Substitutions in a minibinder against a Caballeronia sordidicola regulator

The target was a putative transcription regulator protein of an MDR efflux pump cluster, from Caballeronia sordidicola.

Target sequence: MTVASPAYIERQGEPANLDDLRQHVAVQYFSNRTGRVKDMNFVVDRISTTVKMQGTLAVNDAETYVMCGVQGAGIIQAPQFMLLPHLRSGTLVEVLPQWKTRPIP

Starting binder sequence: SKNEEEYEIEAEKDGVKITHRAEKEEDIPYLVIIALKTIKNMPISKKMLRQLKRLLRILEKVKDKDERTIKAIKLLNESIKKAESQ

Predicted starting complex, target first:
């Protein structure tokens, strides 16, 4: 699920498509398992799309990653279950809903 | 597939890279339509041009082309022509 805070959206606008992501920043999530920053990932009609975005903040803790998104530091991608409290409170809102993310087992 | 890599179209501009990928030959028309609409404002690199030409050759050999395949071939030809005229 791709989300951003209302404050981020007010400041940077809401991306309408994947090309708009060139004008946005992501909070970077660094995976200890791969040793790499995780790119944005989308799946539509069995087409897998990855977007390597710009971003100045990188974290390796999932809780910190979500809270950086809540604070408006950038766009984030996380499983819906991690985002539910923030979606319910409105501190995070879905962006690019037409571009689905890969299901998490 | 004939190689280990999936079918893909990649574009990059201003440090941002967008890569669209399909696992099956039957999905190439969807790949082309989605990718070329998404990245239409990005430059066509030498690498991307090779990718587009490969996909065009594959689609041209398809028997009994459906509407989506015909549209994908048209988009590929337009993009290749634009890239080669510059």
């Amino acid at each position: 699920m791709t989300v951003a805070s209302p404050a981020y959206i007010e400041r940077q606008g809401e991306p309408a498509n994947l090309d708009d992501l060139r004008q946005h920043v992501a909070v970077q999530y660094f995976s200890n398992r791969t040793g790499r920053v995780k790119d944005m990932n989308f799946v539509v009609d069995r087409i897998s799309t990855t977007v390597k975005m710009q971003g100045t903040l990188a974290v390796n803790d999932a809780e910190t990653y979500v809270m950086c998104g809540v604070q408006g530091a950038g766009i984030i991608q996380a499983p819906q279950f991690m985002l539910l409290p923030h979606l319910r409170s409105g501190t995070l809102v879905e962006v690019l809903p037409q571009w689905k993310t890969r299901p998490i087992p | 597939s004939k190689n280990e890599e999936e079918y893909e179209i990649e574009a990059e501009k201003d440090g941002v890279k967008i890569t669209h990928r399909a696992e099956k030959e039957e999905d190439i028309p969807y790949l082309v339509i989605i990718a070329l609409k998404t990245i239409k404002n990005m430059p066509i690199s030498k690498k991307m041009l090779r990718q587009l030409k490969r996909l065009l050759r594959i689609l041209e050999k398809v028997k009994d082309k459906d509407e989506r395949t015909i549209k994908a071939i048209k988009l590929l030809n337009e993009s290749i022509k634009k890239a080669e005229s510059q």

All structures and effects on binding described here were predicted by a computer model, and none was measured.

The first design carried R21Q and was, by the model, about as likely to bind as the starting binder. Arg21, in the binder's second strand, made a backbone hydrogen bond with the target's Ser48, and glutamine kept it. Such strand pairing uses main-chain atoms, which may explain the tolerance. The starting binder remained the incumbent, the best design so far.

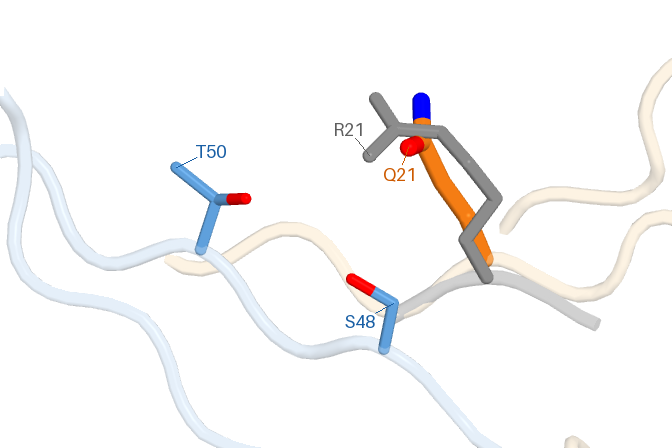
R21Q with the target's Ser48 and Thr50, showing the old side chain in gray, the new one in orange and target residues in blue. Only one of the repeated predictions is pictured each time, with dashes for its possible hydrogen bonds; some don't hold up in repeat predictions, and the text doesn't count them.

A22H made binding far less likely in the model. The binder's Ala22, in the same strand, had only grazed the target's Ile47, and the histidine variant could not be placed reliably on the target. A ring may have been too bulky for a space that suited a methyl group.

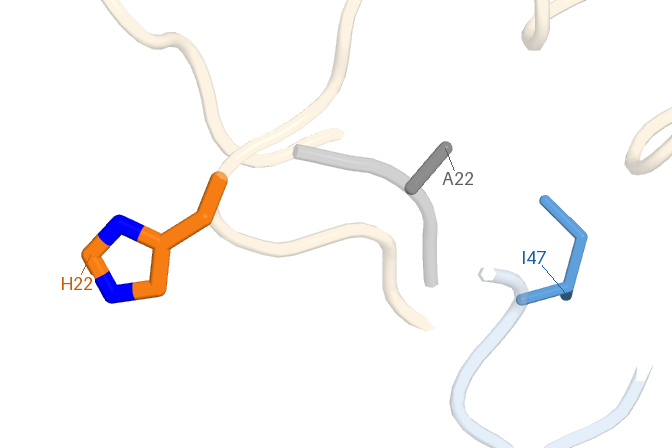
A22H laid onto the earlier design's pose, with the target's Ile47.

With K24P, the modelled likelihood of binding also fell steeply. Lys24 lay in a binder loop near the like charge of the target's Arg46. Proline removed that charge, yet left the binding position uncertain, perhaps because its ring forced an unsuitable shape on the loop.

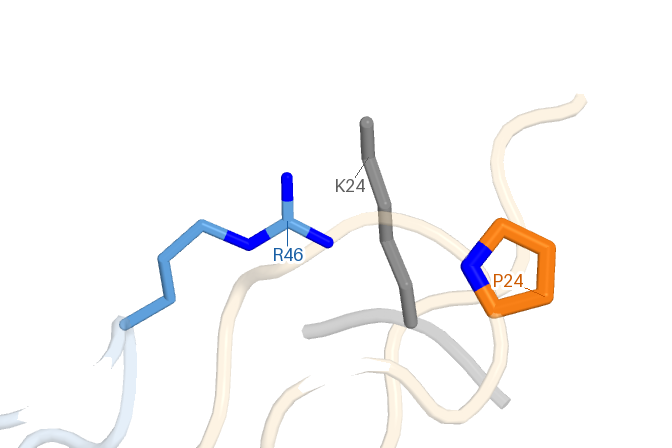
K24P laid onto the earlier design's pose, with the target's Arg46.

The T19R design was less likely to bind, by the model. The binder's Thr19 had paired through its backbone with the target's Thr50, but with arginine no dependable arrangement emerged. Threonine favors strands, and a long, flexible replacement may have supported the pairing less well.

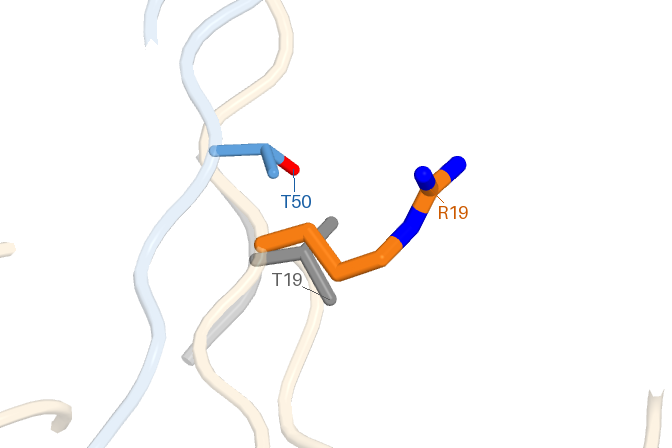
T19R with the target's Thr50.

The model judged K24G less likely to bind as well. Glycine, like proline, removed the positive charge near the target's Arg46 and gave no trustworthy complex. As one loosens a backbone and the other constrains it, the loop's conformation probably mattered more than its charge.

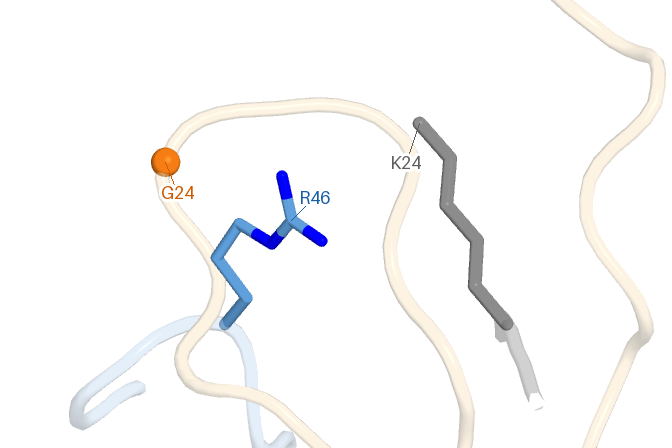
K24G laid onto the earlier design's pose, with the target's Arg46.

T19L lowered the predicted chance of binding. The binder's position was again unresolved, so its backbone bond to the target's Thr50 could not be confirmed. Leucine lacks both threonine's hydroxyl and its branch next to the backbone, and either loss could have contributed.

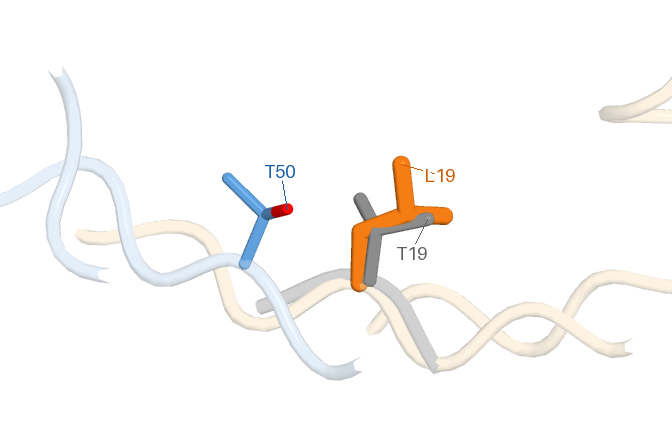
T19L with the target's Thr50.

E26K gave a design that was more likely to bind, by the model, and it became the incumbent. Glu26, in the binder's first helix, had formed a salt bridge with the target's Arg46, whereas lysine made no persistent contact. Elsewhere, the binder's Lys17 came to rest against the target's Lys52. These contacts did not readily explain the gain, but they suggested that this salt bridge was dispensable.

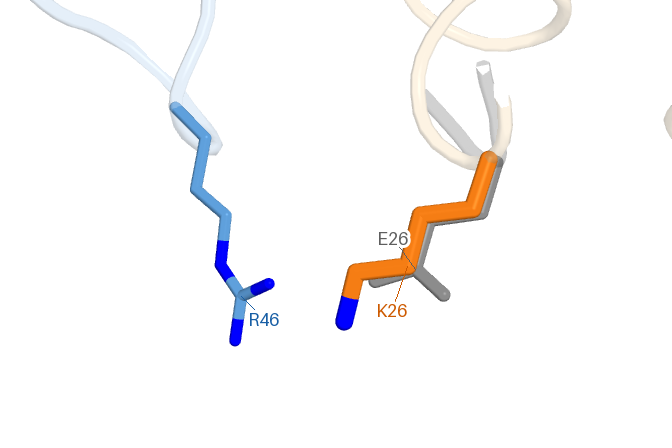
E26K with the target's Arg46.

Introduced into the new incumbent, K17D made binding less likely in the model. Aspartate kept the backbone hydrogen bond to the target's Lys52 but lost the packing against it, and no salt bridge appeared. The binder's His20 gained a hydrogen bond to the target's Thr49 and slipped off Ile47, while the binder's Tyr30 met the target's Asp45. Lysine's long hydrocarbon stem apparently served better than a short side chain of complementary charge.

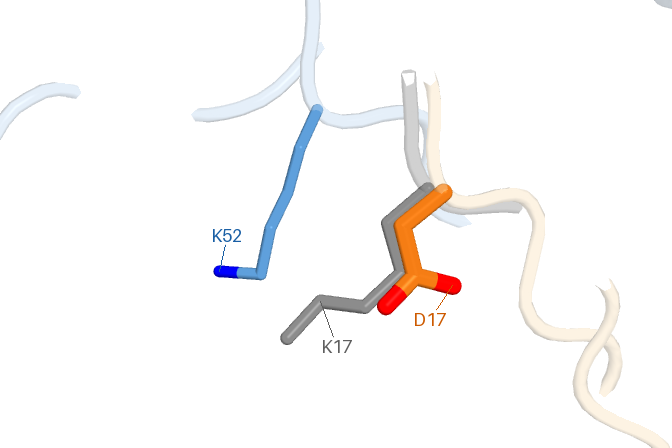
K17D with the target's Lys52.

T19V, too, was predicted to be less likely to bind. Valine preserved the backbone bond to the target's Thr50, although the binder's Lys17 no longer lay against the target's Lys52. Since valine has nearly the shape of threonine, branching alone seemed insufficient. All three replacements pointed to a preference for a small side chain bearing a hydroxyl.

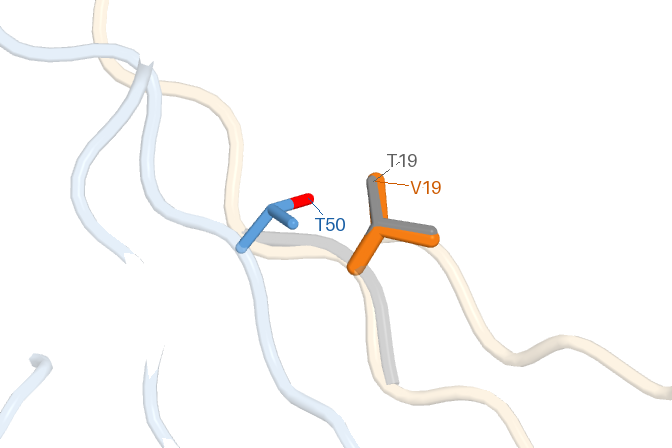
T19V with the target's Thr50.

R21T reduced the modelled likelihood of binding. In this incumbent, the binder's Arg21 hydrogen-bonded to the target's Thr50 as well as pairing with Ser48, and threonine kept only the pairing. Packing was also lost between the binder's Lys17 and the target's Lys52, and between the binder's Ile34 and Thr38 and the target's Trp99. Given that glutamine had been tolerated in the starting binder, the position may have needed polar reach more than charge.

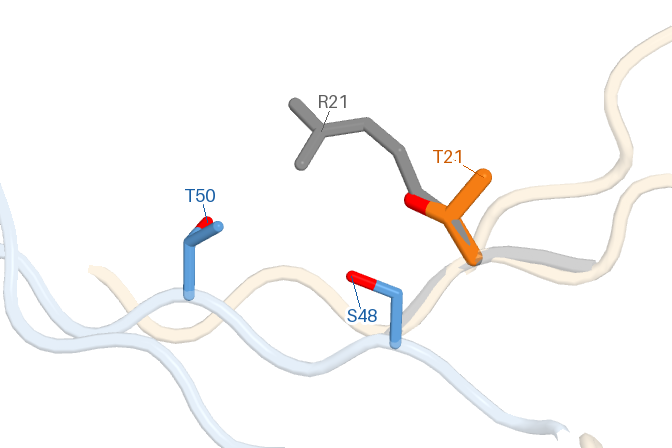
R21T with the target's Ser48 and Thr50.

By the model, the M42W design was more likely to bind, and it replaced the incumbent. Met42, in a binder loop, had made only a glancing contact with Asp19 on a target helix. Tryptophan hydrogen-bonded to Asp19 and lay against both that residue and the target's Arg22. Its indole offers a hydrogen-bond donor and a broad face, which plausibly suited the neighboring acid and arginine.

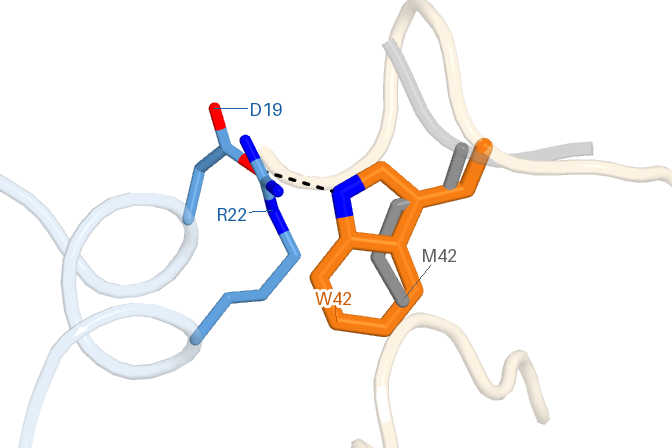
M42W with the target's Asp19 and Arg22.

Y30Q raised the predicted likelihood of binding further and was carried forward. Tyr30, in the binder's first helix, had leaned on the target's Asp45 and Ile47. Glutamine retained both contacts and added a hydrogen bond to Asp45. Its amide probably satisfied the aspartate while its stem still covered the isoleucine.

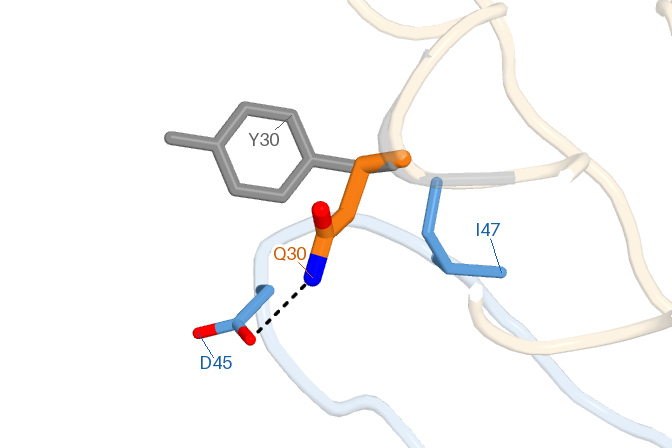
Y30Q with the target's Asp45 and Ile47.

K24D left the modelled chance of binding about where it was, and was not kept. The binder's Lys24 by then had no lasting contact, while aspartate formed a salt bridge with the target's Arg46. Exposed salt bridges often yield little, because both partners must shed water. Together with the proline and glycine designs, this suggested that the loop accepted either charge provided its backbone behaved normally.

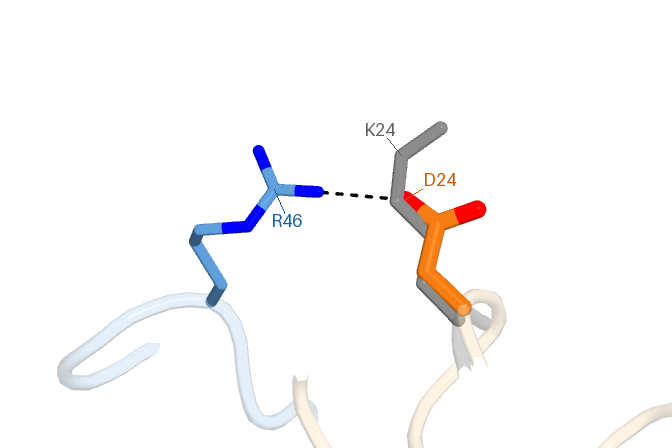
K24D with the target's Arg46.

The N77K design was about as likely to bind as the incumbent, by the model, and was set aside. Neither asparagine nor lysine at this site in the binder's third helix engaged the target consistently, which probably accounted for the indifference.

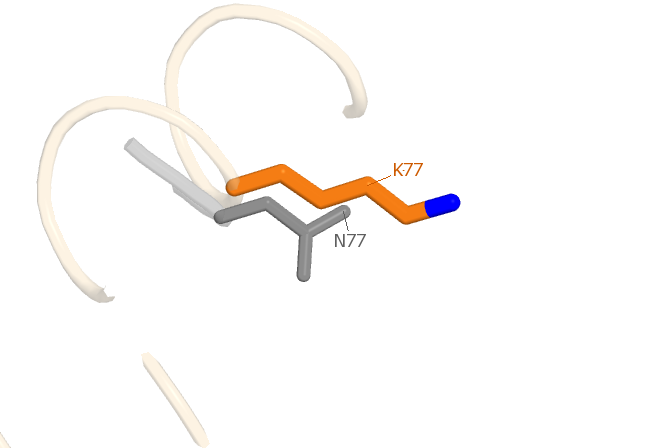
N77K, with no target residue close enough to be drawn.

L31V made binding less likely, according to the model. Valine, like the leucine it replaced in the binder's first helix, touched the target's Ile47. However, the binder's His20 lost contact with Ile47, and its Gln30 lost both the hydrogen bond and the packing with the target's Asp45. The longer leucine may have held these neighbors in place, and it also suits a helix better.

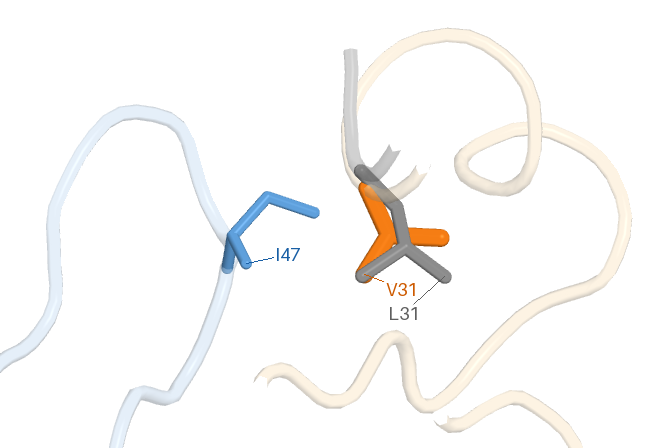
L31V with the target's Ile47.

E4D made no appreciable difference to the predicted likelihood of binding, and the incumbent stood. This loop position near the binder's amino terminus had no stable contact with either acid, so shortening the side chain presumably left the interface alone.

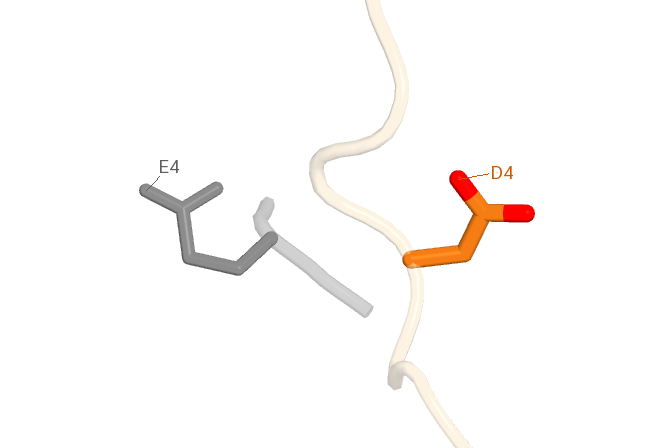
E4D with the old binder laid onto the new pose and no target residue close enough to be drawn.

The best design overall combined E26K, Y30Q and M42W. By the model it was far more likely to bind than the starting binder, and its interface was predicted with confidence.

Final binder sequence: SKNEEEYEIEAEKDGVKITHRAEKEKDIPQLVIIALKTIKNWPISKKMLRQLKRLLRILEKVKDKDERTIKAIKLLNESIKKAESQ

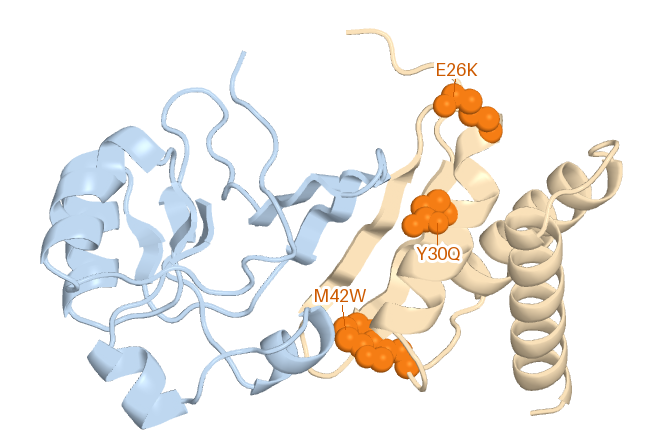
The whole final complex, with the target in pale blue, the binder in pale orange and side chains that differ from the start as orange spheres.

The predictions favored a binder strand paired with the target's edge, joining the binder's Lys17, Thr19 and Arg21 to the target's Lys52, Thr50 and Ser48. Although these bonds ran through the backbone, side chains mattered: a long one at 17, threonine at 19 and a long polar one at 21. The target's Ile47 was best surrounded by the binder's His20, Gln30, Leu31 and Ile34, with alanine preferred to histidine at neighboring position 22. Hydrogen-bond donors that also packed were favored beside the target's acids, with Gln30 at Asp45 and Trp42 at Asp19 and Arg22.

The binder's Asp14 and Asp27 retained salt bridges to the target's Arg22 and Arg46, though neither was varied. Further acids near Arg46 brought no predicted benefit, and lysine was preferred at 26 even though it lay near that arginine in the final model. The predictions argued against bulk at binder position 22, proline or glycine at 24, replacing Thr19, and shortening the side chains at 17, 21 or 31 to aspartate, threonine or valine, respectively.